# Substitutions in a minibinder against a DUF1569 protein

The target was a DUF1569 domain-containing protein from Flavobacteriia.

Target sequence: MQALKKLENQLAELHSYIELGNQNANNVSKVGTYWHIDHSLNVIKGIIQTLEESNPKNYAPKFSFWKWVVMTFKTIPRGKGKAPKQTLSAQEATHNSLLEKHASTIEEVAEIPAIDENKIFKHPLFGWMKKKETVKFITIHTHHHLKIIRDIVKKN

Starting binder sequence: QINLTPAEYAAALRLSRILLRAAIRDGRKEGVPAREVRASFREFLYAEGLDSIARLLFPNGVDAADDD

All structures and binding effects described here were inferred by computation rather than observed.

## S40K + E48M

This mutant was predicted to bind far more weakly than the starting design, which remained the reference. On binder helix 2, Ser40 had lain against target Phe63 and hydrogen-bonded to the backbone of target Phe65, while Glu48 had touched target Trp66. The mutant could not be placed reliably on the target. Lysine was probably too long to reproduce serine's close backbone contact, although its effect was not separated from that of E48M.

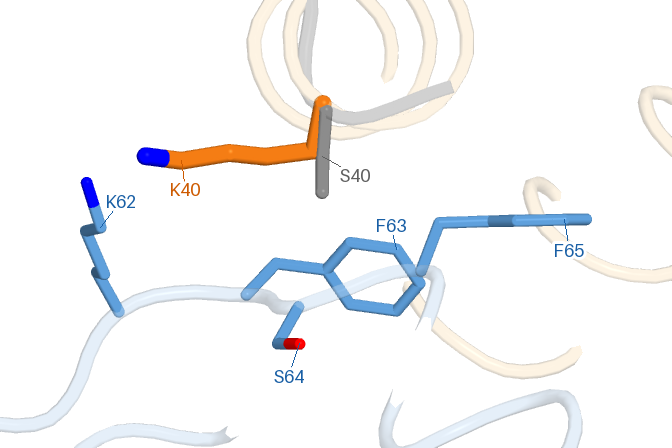
S40K overlaid on the reference pose near target Lys62, Phe63, Ser64 and Phe65, with the old side chain gray, the new one orange and target residues blue. Here and below, any dashes link polar atoms that lie close in one sampled model; only those that persist from model to model count as bonds in the text.

## L19A + P59G

The pair was computed to be strongly unfavorable. Leu19, on binder helix 1, had packed against target Trp68 and Phe73, whereas Pro59 lay in a binder loop without lasting target contact. No dependable complex emerged. Alanine may have been too short to cover the two aromatic rings, and glycine may also have loosened the loop.

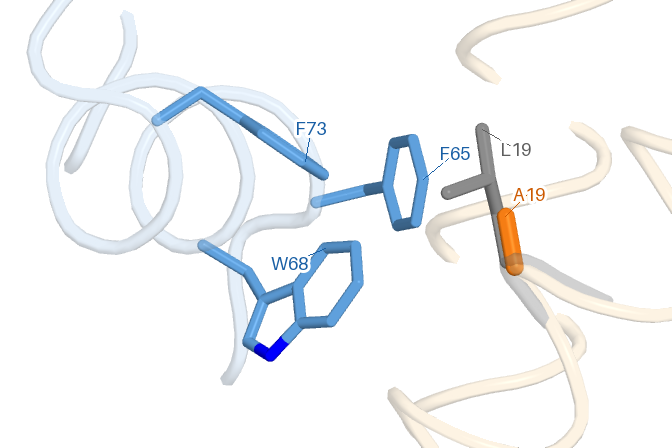
L19A overlaid on the reference pose, with target Phe65, Trp68 and Phe73.

## A23F + A47Y

Predicted binding was greatly reduced. Ala23 of binder helix 1 had fitted against target Phe65 and Trp68, while Ala47 of helix 2 had no steady partner on the target. The mutant's binding geometry was uncertain. Where a methyl group already reached two target rings, a phenyl ring plausibly caused crowding.

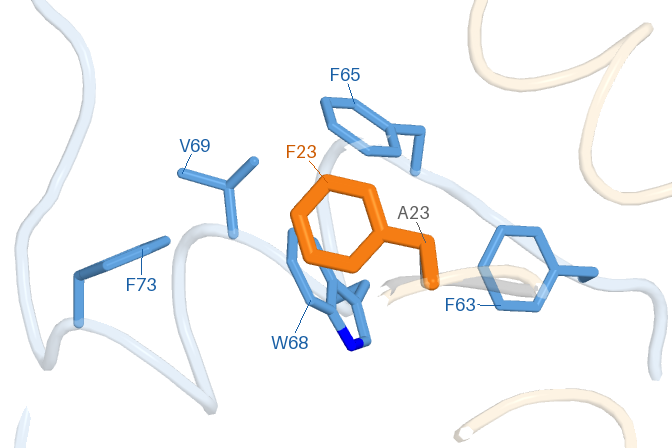
A23F on the reference pose, among target Phe63, Phe65, Trp68, Val69 and Phe73.

## E36A + F44D

These helix 2 substitutions were predicted to be severely damaging. Binder Glu36 had touched target Phe63 and hydrogen-bonded to its backbone, and binder Phe44 had covered target Phe65 and Trp66. The new contacts could not be assigned with confidence. Alanine offered no side-chain hydrogen bond, and burying a charged aspartate against two aromatic rings was likely to be costly.

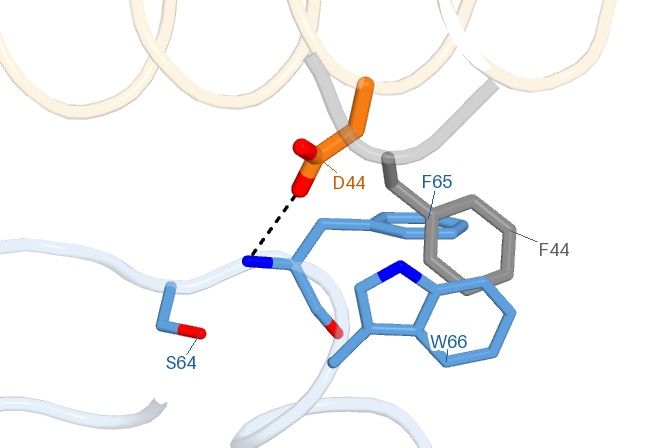
F44D beside target Ser64, Phe65 and Trp66.

## E36R + F44Y

The mutant ranked far lower than the reference. It gave no reliable arrangement to replace the contacts of binder Glu36 with target Phe63, or of binder Phe44 with target Phe65 and Trp66. Arginine reversed the charge at one site, and tyrosine brought a hydroxyl to a largely nonpolar contact at the other. Either could have been responsible.

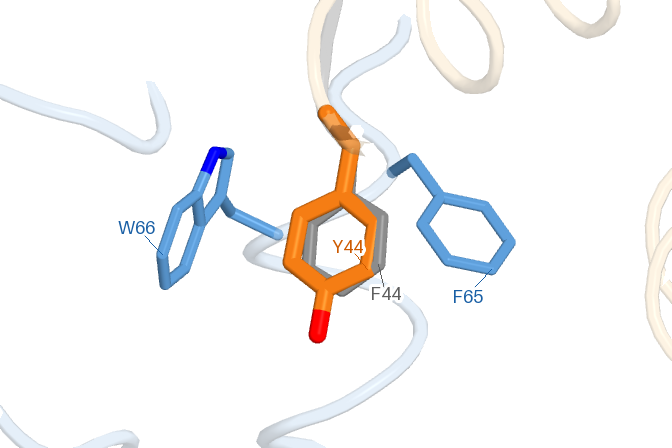
F44Y superimposed on the reference pose, with target Phe65 and Trp66.

## E36L + A47E

Much weaker binding was predicted for this combination, and its position on the target was unresolved. Leucine could in principle have packed against target Phe63, but it could not supply the hydrogen bond made by binder Glu36. Binder Ala47 had made no persistent contact, so the interface offered no account of what the added charge there did.

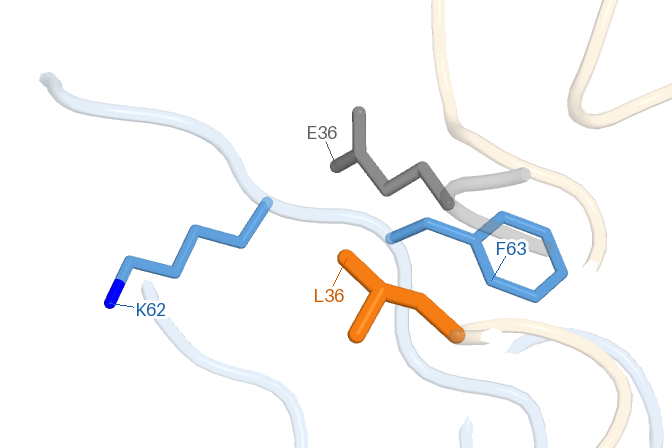
E36L next to target Lys62 and Phe63.

## D26I + S40Y

Together these substitutions were computed to be highly unfavorable. Each removed a hydrogen-bonding side chain: Asp26 on binder helix 1 had bonded to target Trp68, and Ser40 on helix 2 to the backbone of target Phe65. No trustworthy model of the complex resulted. Isoleucine lacked a polar group, and tyrosine probably held its hydroxyl too far out to stand in for serine.

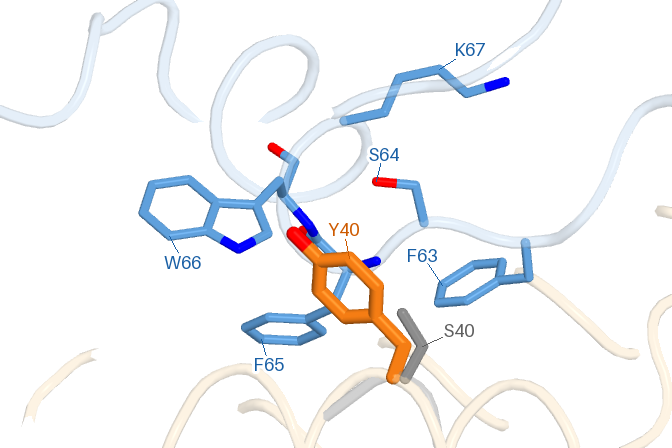
S40Y on the reference pose, alongside target Phe63 through Lys67.

## F41M + F44M

Predicted binding was improved, and this mutant became the reference. The two helix 2 methionines kept the partners of the phenylalanines they replaced, with binder Met41 against target Phe65 and binder Met44 against target Phe65 and Trp66. The contacts alone therefore did not explain the gain. Flexible, nonpolar methionine may have fitted around the target rings better than rigid phenylalanine, but neither substitution was tested alone.

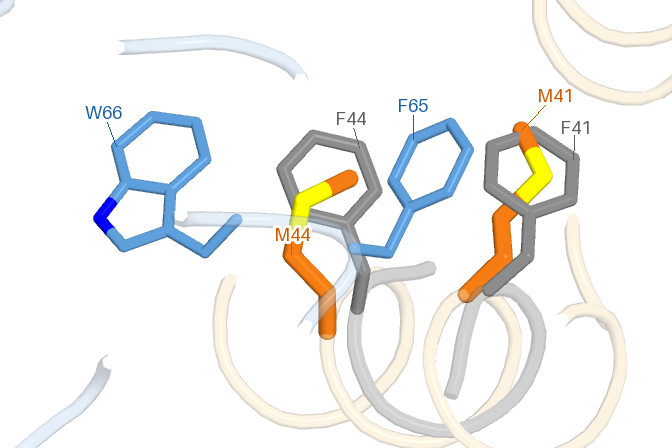
F41M + F44M with target Phe65 and Trp66.

## M41E + E48N

Against the new reference, this mutant ranked far lower. Binder Met41 had rested on target Phe65, and in this reference binder Glu48 had formed a salt bridge with target Lys80. The mutant had no well-defined binding mode. A charge beside the phenyl ring and the loss of a charge beside the lysine were both plausible penalties.

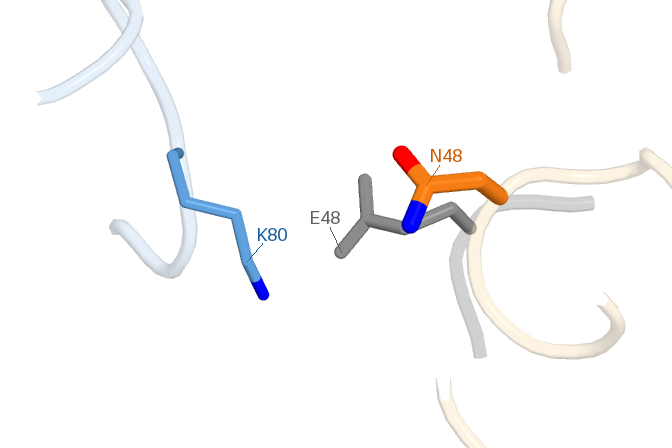
E48N overlaid on the reference pose near target Lys80.

## E8Q + A22M

This helix 1 mutant was predicted to bind more tightly, and both substitutions were carried forward. Binder Met22 touched target Trp68, as Ala22 had, and its longer side chain probably covered more of the indole ring. Binder position 8 had no steady target contact as either glutamate or glutamine. A22M was thus the likelier contributor, although an indirect effect of E8Q could not be excluded.

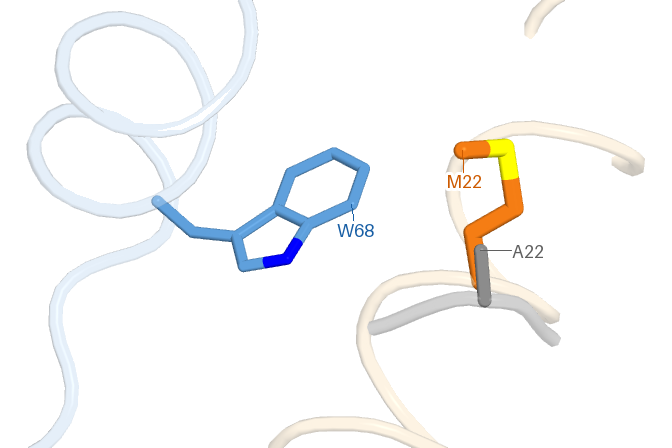
A22M beside target Trp68.

## S40Y + M41Q

The two changes were predicted to be very damaging. In the reference, binder Ser40 had nestled against target Phe63 and Phe65 and bonded to the latter's backbone, while binder Met41 had also touched Phe65. The mutant could not be positioned with confidence. Tyrosine may have crowded this close approach, and glutamine, though similar to methionine in length, presented a polar amide to a nonpolar ring.

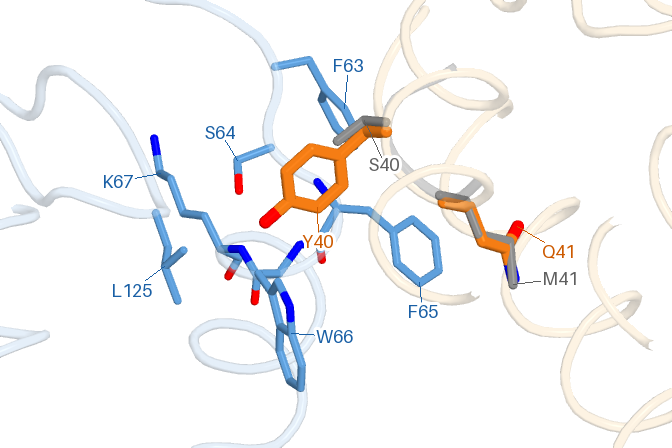
S40Y + M41Q on the reference pose, with target Phe63 through Lys67 and Leu125.

## E36D + E48W

Predicted binding was essentially unchanged, and the reference was retained. The shorter binder Asp36 lost the backbone hydrogen bond and only grazed target Phe63. Binder Trp48 lay against target Trp66, as Glu48 had in this reference, and binder Ser40 gained a contact with target Ser64. The hydrogen bond from position 36 therefore appeared dispensable in this setting, although gains elsewhere may have offset its loss.

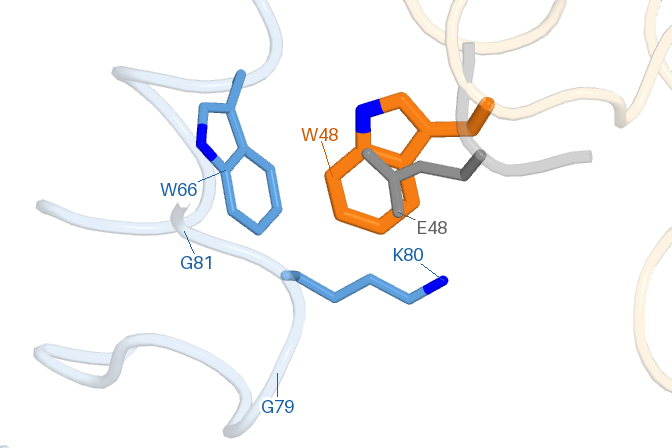
E48W among target Trp66, Gly79, Lys80 and Gly81.

## Y9R + V32F

This pair was computed to be favorable and was kept in the reference. In the loop between binder helices 1 and 2, Val32 had reached only target Phe63, whereas Phe32 extended across target Pro61, Lys62 and Phe63. Broader packing against this target loop was a reasonable explanation. Position 9, on binder helix 1, made no lasting contact before or after, but its share in the result was not isolated.

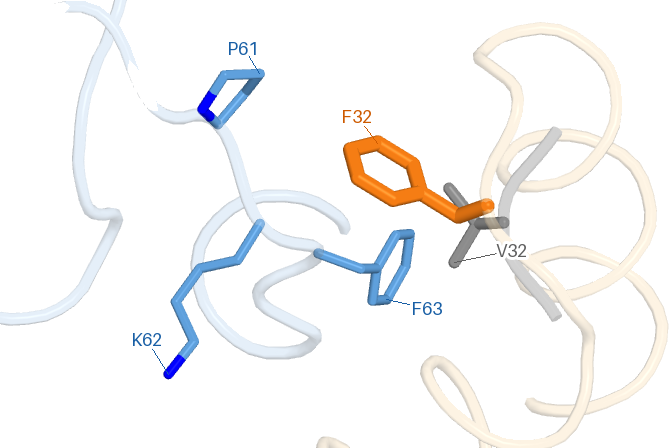
V32F with target Pro61, Lys62 and Phe63.

## F32V + M41Q

Predicted binding was sharply reduced, and no reliable complex was obtained. The substitutions removed the binder ring that had spanned target Pro61 to Phe63 and put an amide where binder Met41 had met target Phe65. Because earlier references had formed defined interfaces with Val32, the polar Gln41 was the more likely cause of so large a decline.

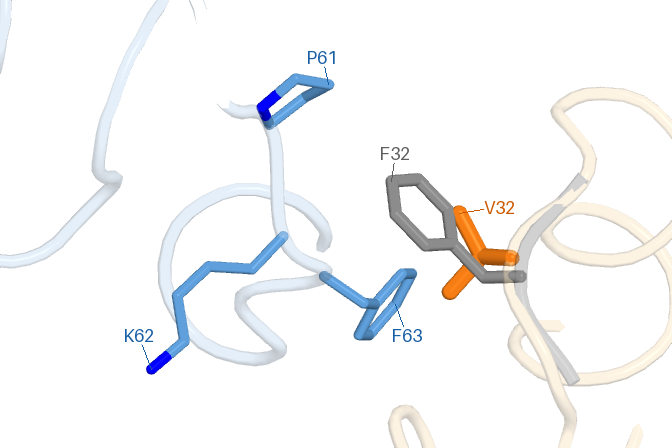
F32V superimposed on the reference pose by target Pro61, Lys62 and Phe63.

## V37F + M41Y

This mutant ranked much lower than the reference. On binder helix 2, Val37 had contacted target Phe63 and, one turn along, Met41 had contacted target Phe65. The placement of the mutant was doubtful. Two added rings may have overfilled this surface. Since phenylalanine had been accommodated at binder position 41 in the starting design, bulk at 37 or the tyrosine hydroxyl seemed the likelier difficulty.

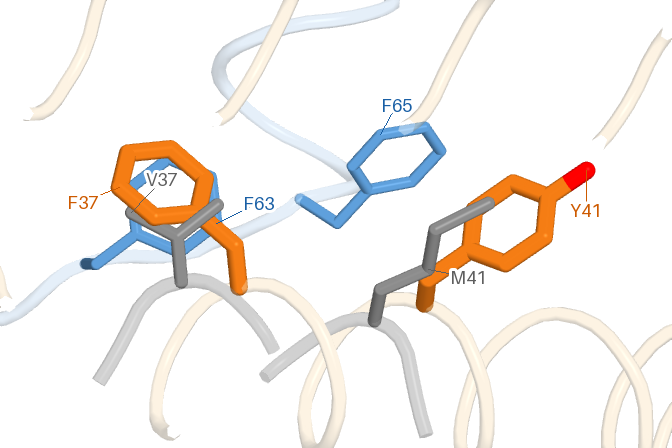
V37F + M41Y near target Phe63 and Phe65.

## V37W + M41I

A strongly unfavorable effect was computed for these substitutions. The packing of binder Val37 on target Phe63, and of binder Met41 on target Phe65, gave way to an uncertain interface. Isoleucine kept position 41 nonpolar, which again suggested limited room at position 37, although its branched shape may also have fitted poorly.

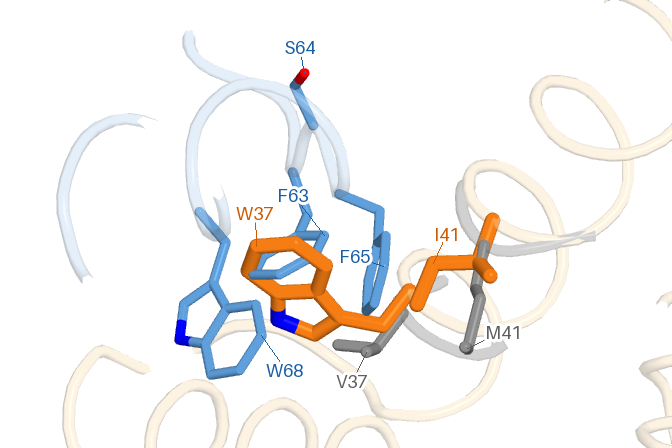
V37W + M41I on the reference pose, with target Phe63, Ser64, Phe65 and Trp68.

## A23I + E36Y

The mutant was predicted to bind far more weakly, and its contacts could not be established. Like phenylalanine before it, isoleucine probably needed more space than binder Ala23 had occupied against target Phe65 and Trp68. Tyrosine also replaced the acidic binder Glu36 beside target Phe63, so the loss could not be assigned to one site.

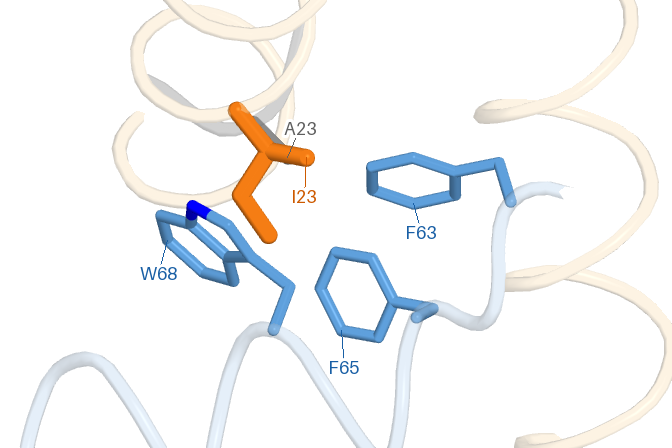
A23I overlaid on the reference pose among target Phe63, Phe65 and Trp68.

## F32V + M41H

Predicted binding was reduced, and neither substitution was kept. Binder Val32 still touched target Phe63 but lacked the contacts of Phe32 with target Pro61 and Lys62. Binder His41 packed against target Phe65, as methionine had. The decline was milder than for F32V + M41Q, which differed only at position 41, perhaps because a flat imidazole suited the phenyl ring better than an amide did.

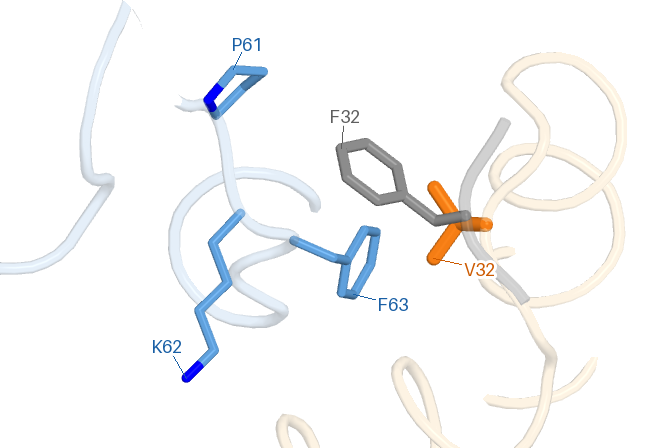
F32V beside target Pro61, Lys62 and Phe63.

## The final design and the target's preferences

The best design was the reference established by Y9R + V32F. It carried E8Q + Y9R + A22M + V32F + F41M + F44M, ranked far higher than the start, and had a confidently predicted interface.

Final binder sequence: QINLTPAQRAAALRLSRILLRMAIRDGRKEGFPAREVRASMREMLYAEGLDSIARLLFPNGVDAADDD

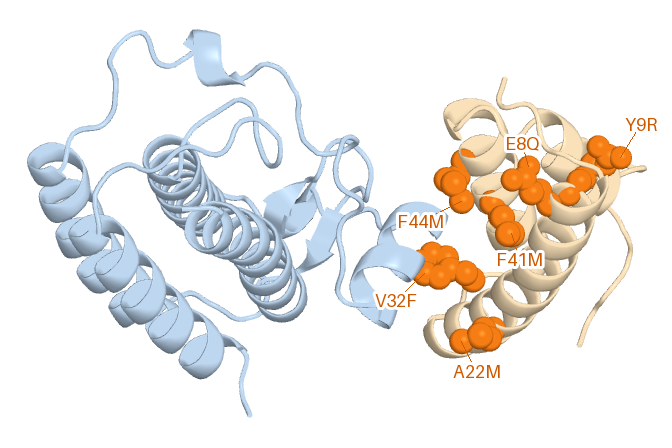
The whole final complex, with the target pale blue, the binder pale orange and side chains that differ from the start as orange spheres.

The predictions favored a closely fitted, mostly nonpolar surface over target Phe63, Phe65, Trp66, Trp68 and Phe73. On the binder, this meant phenylalanine at loop position 32, methionines at 22, 41 and 44, and the original Leu19, with compact side chains at Ala23 and Val37. Polar binder residues completed the modelled interface: Asp26 bonded to target Trp68, Glu36 and Ser40 bonded to the target backbone, and Glu48 paired with target Lys80. Aspartate at 36 together with tryptophan at 48 was predicted to be tolerated.

The predictions disfavored mutants with larger residues at binder positions 23, 37 or 40, charged or polar groups at 41 or 44, a shortened side chain at 19, or no acidic residue at 26 or 36. Because every mutant carried two substitutions, these preferences for individual positions remained inferences.